The surface this nanobody covers on the leucine-responsive regulatory protein is a helical stretch and the exposed edge of a neighbouring strand. Every structure here, and every gain or loss in binding, is a computational estimate rather than a measurement.

Target: MSKEIKKMEKKRNKALDAIDIKILNELQRNGKISNIDLSKKVGLSPTPCLERVKRLEKQGVIMGYRALLNPELLDAPLLVIVEITLVRGKPDVFEEFNAAIQALEEIQECHLVSGDFDYLLKTRVADMAEYRKLLGTTLLRLPGVNDTRTYVVMEEVKQTNFLVLK

Starting nanobody: QVQLVESGGRLVQTGGSLRLSCAASGDTSNIYSMGWFRQAPGKEREFVAAIGWIDDYTYYADSVAGRFTISRDNAKNTVALQMNSLKPEDTAIYYCAAFKLLPGDRLKRYWGQGTQVTVSS

In silico complex, binder last:
Amino acid sequence: MSKEIKKMEKKRNKALDAIDIKILNELQRNGKISNIDLSKKVGLSPTPCLERVKRLEKQGVIMGYRALLNPELLDAPLLVIVEITLVRGKPDVFEEFNAAIQALEEIQECHLVSGDFDYLLKTRVADMAEYRKLLGTTLLRLPGVNDTRTYVVMEEVKQTNFLVLK
Amino acid sequence: QVQLVESGGRLVQTGGSLRLSCAASGDTSNIYSMGWFRQAPGKEREFVAAIGWIDDYTYYADSVAGRFTISRDNAKNTVALQMNSLKPEDTAIYYCAAFKLLPGDRLKRYWGQGTQVTVSS
Repeated sequence: MSKEIKKMEKKRNKALDAIDIKILNELQRNGKISNIDLSKKVGLSPTPCLERVKRLEKQGVIMGYRALLNPELLDAPLLVIVEITLVRGKPDVFEEFNAAIQALEEIQECHLVSGDFDYLLKTRVADMAEYRKLLGTTLLRLPGVNDTRTYVVMEEVKQTNFLVLK
Repeated sequence: QVQLVESGGRLVQTGGSLRLSCAASGDTSNIYSMGWFRQAPGKEREFVAAIGWIDDYTYYADSVAGRFTISRDNAKNTVALQMNSLKPEDTAIYYCAAFKLLPGDRLKRYWGQGTQVTVSS
């Protein structure tokens, strides 16, 4: 089998139809829904519904399923957002920072952003004392960190990963 | 703004000890933490140790834990690094670093010029 044939097969276009969209929306609301119940909700018999779900998973449209945890009940009620700016004039510093961040399980999100700073981080900790310790350890050990700005979240007004599909 | 000046770097034998000092001058208000990084020839600057300026939290890289001790003197705006059981791998330029707390809950890092430590076999 030539590499060209495998390349063509990988690029096969699988556009999402209206039933695929219904499946994705129901799974976003309840990832533990039974295939029988899901099929009823989207207007399919169970076999074609299951085949569509498996295709969506194989294609990577569905990246996985996760439990949603309540951090208030798990000793991590404090959400902290941090803006980070790296030093300029070191060509590899962004790659080094990215690699270092991947190793830190304490950091839930880290985004390279446009604007007046370079990265936006989110972390969850038990209290300010724990955050101050993490800040000192994380900041002093991360490559290239020159400037940070901390926002302590007073209230999580809305937090969702639900993606609106039409 | 704040100026950081390191001192105490020199040549020492393997197994020896050395004490580095860093003095902060100029605008020393609102120092949050001070510490040390090092850079060996051909390598990236790496974290060594840090101490909080208000709390007593100390942090050490795994490679130096148990051998190096960081301390501070807030009245003199100095930080010191006691380096024991030195190895050739500790050879580097050692840089003093500080974070200052600025308005808006911002931390900004400042660097010293560095002091050379060489550990011979």

Numbering runs sequentially along each chain, without an antibody scheme. At the start, the binder's CDR3 loop lies along target strand residues N146 to T150, while binder F47, Y59 and F99 rest on the target's helical R141, T137 and L140, respectively. Each variant is built on the running best, initially this design. All changes are in the binder.

## Variant 1

Q: Is D105G with L107G predicted to improve on the running best?

A: No, it is a step backward. Both CDR3 residues form backbone hydrogen bonds with the target strand, D105 to T150 and L107 to T148, and their side chains pack on T150 and L135. Glycine removes that packing and loosens the loop, which may explain why no reliable pose emerges.

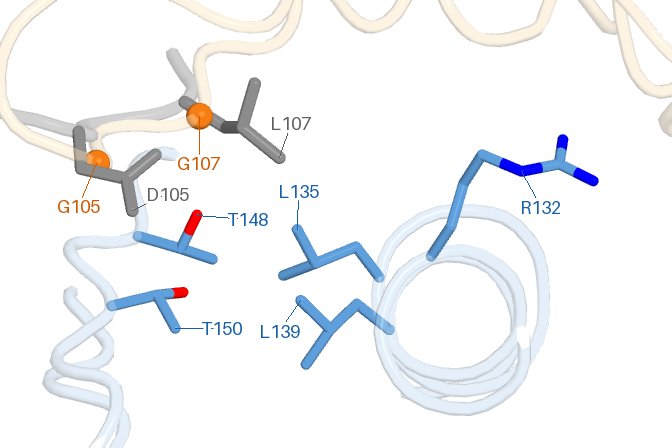
L107G and D105G near target L135, T148 and T150, with old side chains gray, new ones orange and target residues blue. Dashes in these pictures mark polar contacts in a single prediction; the description keeps to bonds found in a majority of the models.

## Variant 2

Q: How is predicted binding affected by Y59R, L107Q and R109K?

A: Very negatively, leaving the binding mode uncertain. In CDR2, Y59 rests on target T137, and arginine would bring positive charge near target R141. In CDR3, polar glutamine replaces the leucine against target L135, and lysine replaces the arginine against N146. Any of these could be responsible.

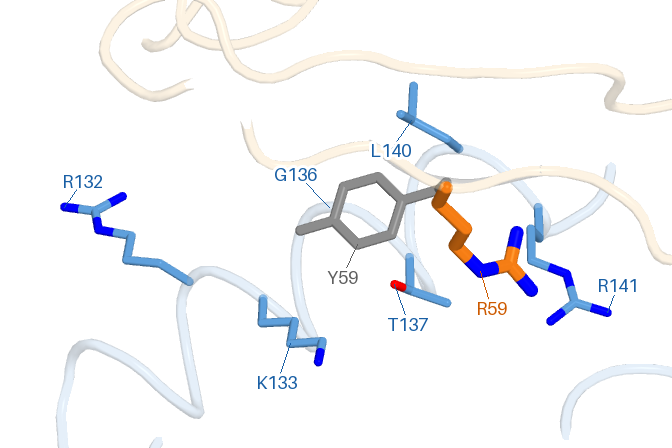
Y59R overlaid on the earlier pose, near target T137 and R141.

## Variant 3

Q: Evaluate S33W, Y57K and D105N: better binder, worse binder or equivalent?

A: A much worse binder is predicted, with no dependable pose. S33 in CDR1 only grazes target L140, Y57 in CDR2 has no stable contact, and D105 pairs with target T150. Tryptophan may crowd the interface, and the other changes add net positive charge toward an arginine-rich surface.

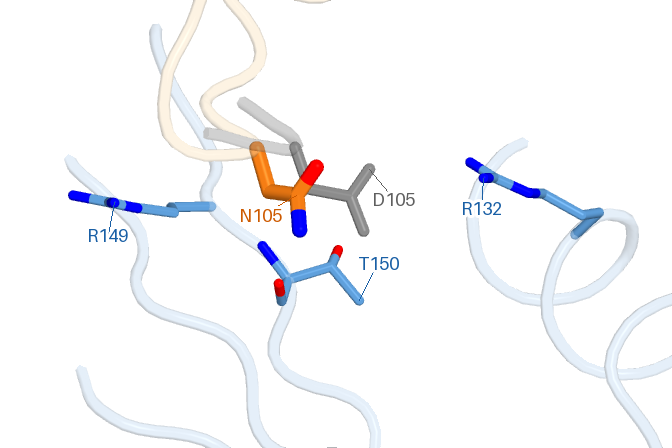
D105N overlaid on the earlier pose, near target R149 and T150.

## Variant 4

Q: Would A50N, G104A and R109S be expected to beat the running best?

A: No, they are a long step backward, and the binder cannot be placed with confidence. A50 in CDR2 makes no lasting contact, while the backbones of G104 and R109 bond to target R149 and N146. Serine could keep a backbone bond but would probably lose arginine's packing on N146.

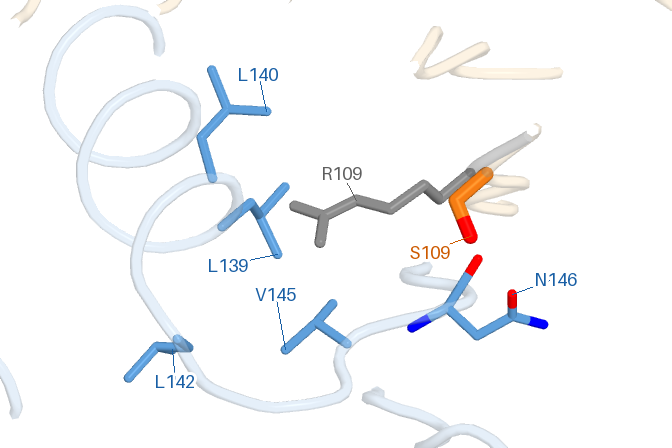
R109S overlaid on the earlier pose, near target L140, V145 and N146.

## Variant 5

Q: What do Y57W, D105G and L107G do to predicted binding?

A: They improve it, and this becomes the running best. Where Y57 had no firm contact, W57 packs on target G136 and T137. Glycine leaves a flat patch on a helix that suits a broad ring. Both new binder glycines keep their backbone bonds to the strand. Binder Y32 gains a hydrogen bond and packing at G136, and F99 reaches T148, though R106 loses its salt bridge with target D147.

The same glycines alone do worse in variant 1, so Y57W makes the difference in this background.

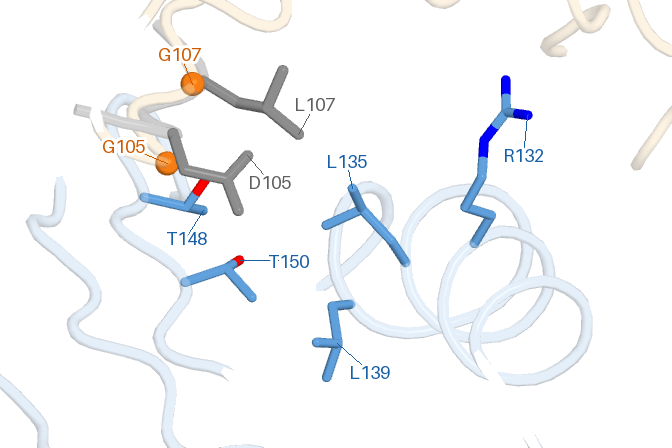
L107G and D105G near target L135, T148 and T150.

## Variant 6

Q: Do S33G, F99Y and G107T make a better, worse or equivalent binder?

A: A far worse one, by prediction, without a trustworthy pose. S33 offers little contact to lose. F99 in CDR3 packs on target L140 and T148, where an added hydroxyl may be awkward to bury, and threonine places a branched side chain where G107 pairs with T148.

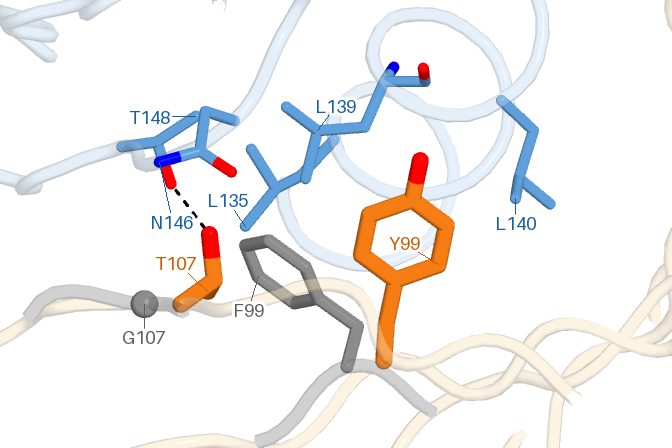
G107T and F99Y near target L135, L140 and T148.

## Variant 7

Q: Is Y32G with W57Y predicted to be an improvement?

A: No, it is a large step backward, and the pose is unresolved. Y32 in CDR1 packs on target R132, L135, G136 and L140 and hydrogen-bonds to the backbone of R132 and G136. Glycine can replace none of that side chain's work, while W57Y shrinks the other ring on this helix.

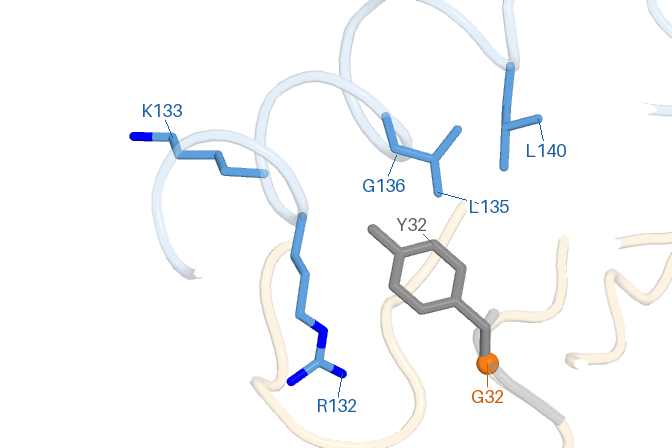
Y32G overlaid on the earlier pose, near target R132, L135, G136 and L140.

## Variant 8

Q: How does modelled binding respond to D55Y and G104F?

A: Very negatively. In CDR2, D55 trades its salt bridge with target R132 for tyrosine's hydrogen bond and packing. F104 keeps the backbone bond to R149 without adding packing, and binder Y32 loses its bond to G136. Losing the charge pair may matter, though phenylalanine could also strain CDR3.

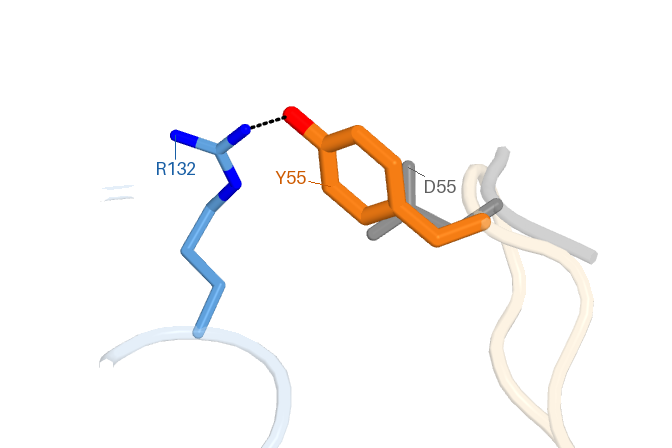
D55Y beside target R132.

## Variant 9

Q: Evaluate Y59T with G104T: better, worse or equivalent?

A: A better binder is predicted, and it becomes the running best. Like Y59 in the previous best, T59 packs on target T137 and R141 and hydrogen-bonds to R141. The backbone of binder Y60 now bonds to R141 too, perhaps because the smaller neighbour allows a closer approach. T104 gives up the backbone bond to R149 and only brushes the strand. Neither change is tested alone.

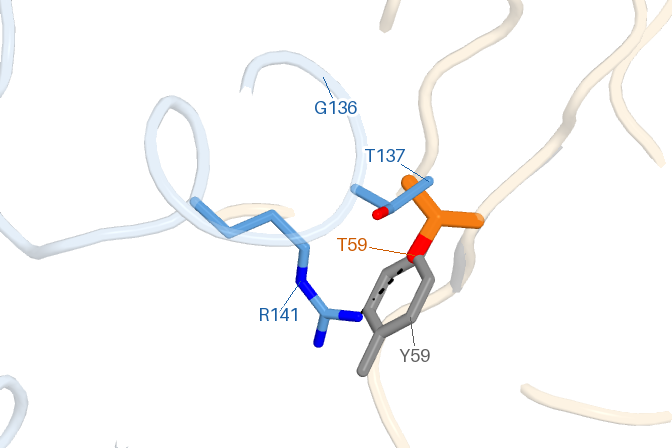
Y59T near target G136, T137 and R141.

## Variant 10

Q: Are G105S and R109N expected to improve on the running best?

A: No, they set it far back, and no convincing pose remains. G105 pairs with target T150. R109 pairs with N146 and also hydrogen-bonds to the backbone of L140 and V145, a reach that the shorter asparagine probably cannot match.

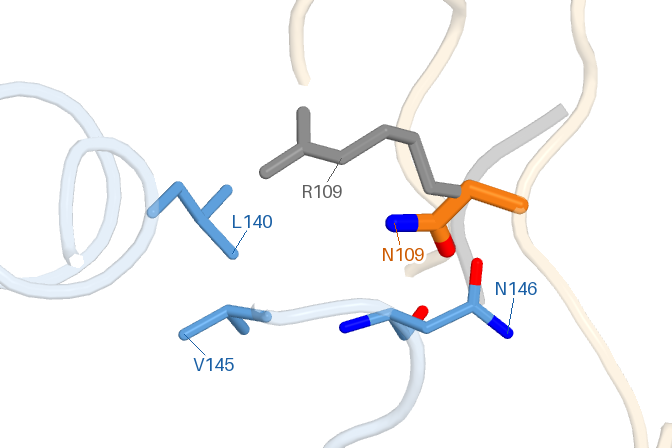
R109N overlaid on the earlier pose, near target L140, V145 and N146.

## Variant 11

Q: How is predicted binding affected by G105T and G107T?

A: Very negatively. Both threonines keep the backbone pairing and add hydrogen bonds, at target T150 and T148, along with packing on T150 and L140. However, binder F99 loses its packing on T148, and R109 its backbone pairing with N146. The local gains seem to disturb the fit of the rest of the loop.

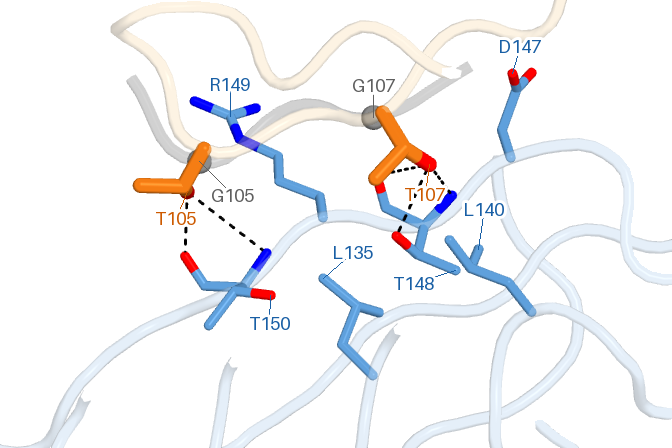
G107T and G105T near target L140, T148 and T150.

## Variant 12

Q: Do D55N, T59V and R106F give a better, worse or equivalent binder?

A: A worse binder is predicted. Neutral N55 loses the salt bridge to target R132. V59 packs as threonine does but has no hydroxyl to bond with R141. In CDR3, F106 still packs on target R149 and removes a like-charge pairing, while framework E44 now lies near the target's acidic D92 and E96. The lost polar contacts plausibly outweigh the relief at R149.

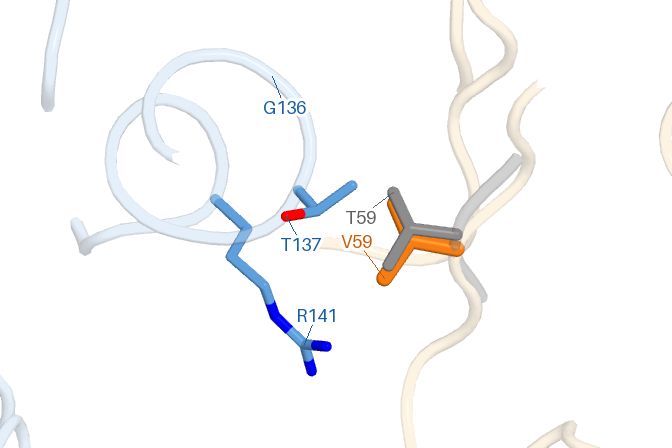
T59V near target G136, T137 and R141.

## Variant 13

Q: Is the Y32D, F99W and G107N variant predicted to be an improvement?

A: No, it is a step backward. D32 forms a salt bridge with target R132 but gives up tyrosine's bonds to the helix backbone and most of its packing. W99 keeps L140 and loses T148, while N107 stays paired with T148 and touches L140. Binder R106 regains its salt bridge to D147, but R109 lets go of L140 and V145. The new charge pairs apparently do not cover these losses.

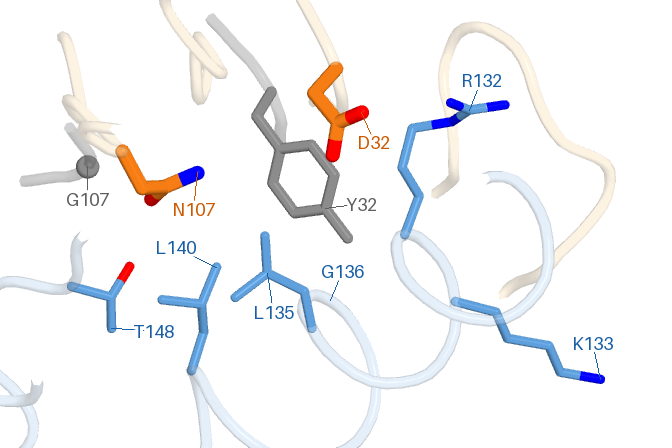
Y32D and G107N near target R132, G136, L140 and T148.

## Variant 14

Q: What is the computed effect of Y32N and L101V on binding?

A: Negative. N32 retains only the packing on target R132. In CDR3, L101 makes just glancing contact, as does V101, so the missing tyrosine is the likelier cause. New packing appears elsewhere, including binder I54 on R132, but Y60 loses its bond to R141.

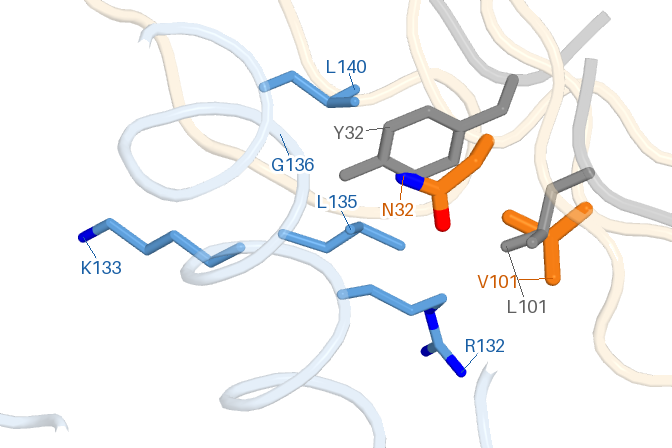
Y32N and L101V near target R132, L135, G136 and L140.

## Variant 15

Q: Evaluate W57Y, L101D and G107Q: better, worse or equivalent?

A: Worse, according to the prediction. Y57 still covers target G136 and T137 and adds K133, while D101 finds no stable partner. Q107 keeps its backbone pairing, packs on L135 and hydrogen-bonds to T148 and T150. Binder Y32, however, loses its bonds to the helix and its packing on L140. As in variant 11, gains on the strand may come at the expense of existing contacts.

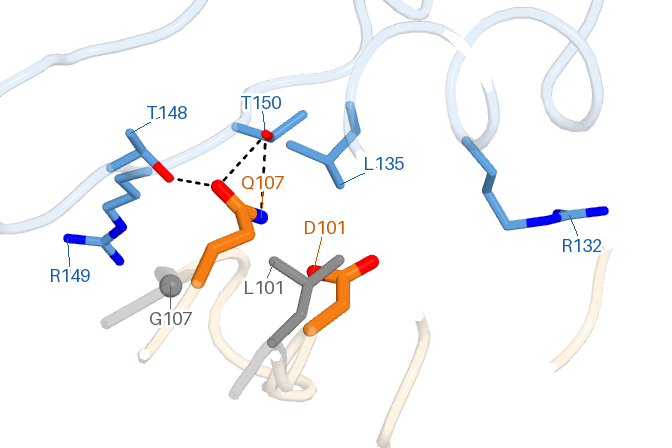
G107Q and L101D near target L135, T148 and T150.

## Variant 16

Q: Would W57G, R106G and R109S be predicted to surpass the running best?

A: No, they fall far behind, with no credible pose. They remove the ring on target G136 and T137, the packing on R149 and the long side chain that reaches L140 and V145. Together they probably leave too little to hold the binder in place.

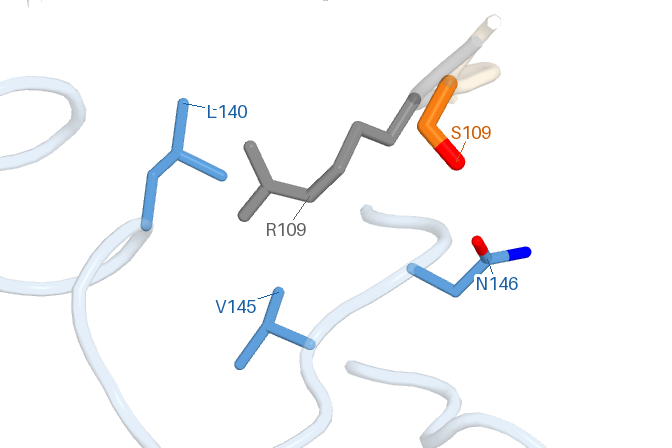
R109S overlaid on the earlier pose, near target L140, V145 and N146.

## Variant 17

Q: How do W57D and G107R affect expected binding?

A: Very negatively, and the pose is again uncertain. Aspartate replaces the broad ring on target G136 and T137 with a small charged group. Arginine adds bulk and positive charge where G107 pairs with T148, close to the target's R149. Either could be damaging.

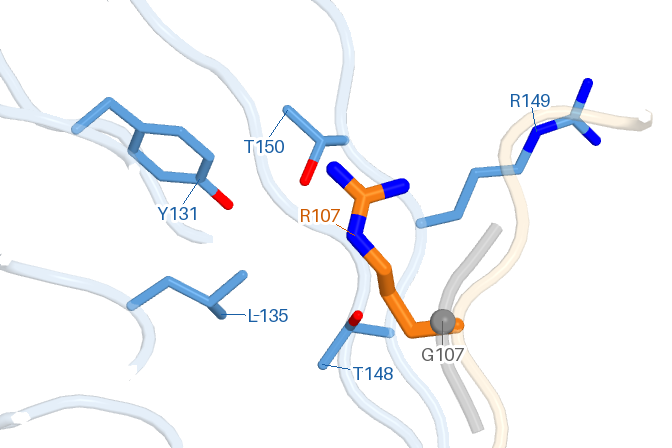
G107R overlaid on the earlier pose, near target L135, T148 and R149.

## What this target wants

The overall best is variant 9, carrying Y57W, Y59T, G104T, D105G and L107G. It is predicted to bind far better than the starting design, with a confidently modelled interface.

Final nanobody: QVQLVESGGRLVQTGGSLRLSCAASGDTSNIYSMGWFRQAPGKEREFVAAIGWIDDWTTYADSVAGRFTISRDNAKNTVALQMNSLKPEDTAIYYCAAFKLLPTGRGKRYWGQGTQVTVSS

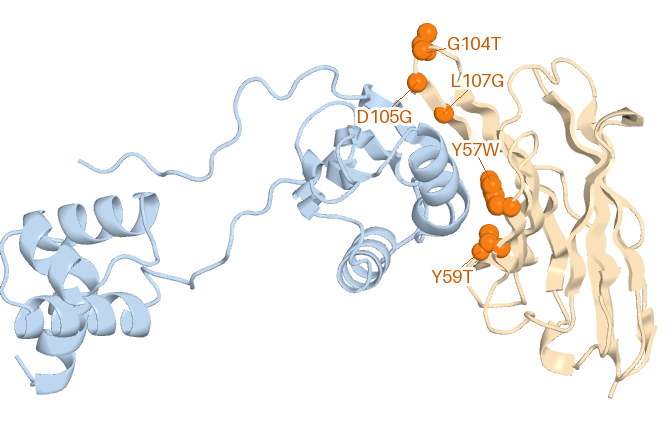
The final complex, with the target pale blue, the binder pale orange and side chains that differ from the start as orange spheres.

On the helix, the predictions favor large aromatic side chains: binder Y32, which both packs and bonds to the target backbone, W57 over G136 and T137, and F99 on L140. They also favor an acid at binder position 55 facing target R132, and a small hydroxyl-bearing residue at 59 beside R141.

Along the strand, they favor backbone pairing from binder positions 105, 107 and 109 to target T150, T148 and N146. Glycine serves at 105 and 107 when W57 is present, and the long arginine at 109 also reaches the backbone of L140 and V145.

The modelled results argue against shrinking Y32, W57 or R109, neutralizing D55, or adding strand contacts that displace existing ones. Because the changes come in groups, most of these single-position preferences remain inferences.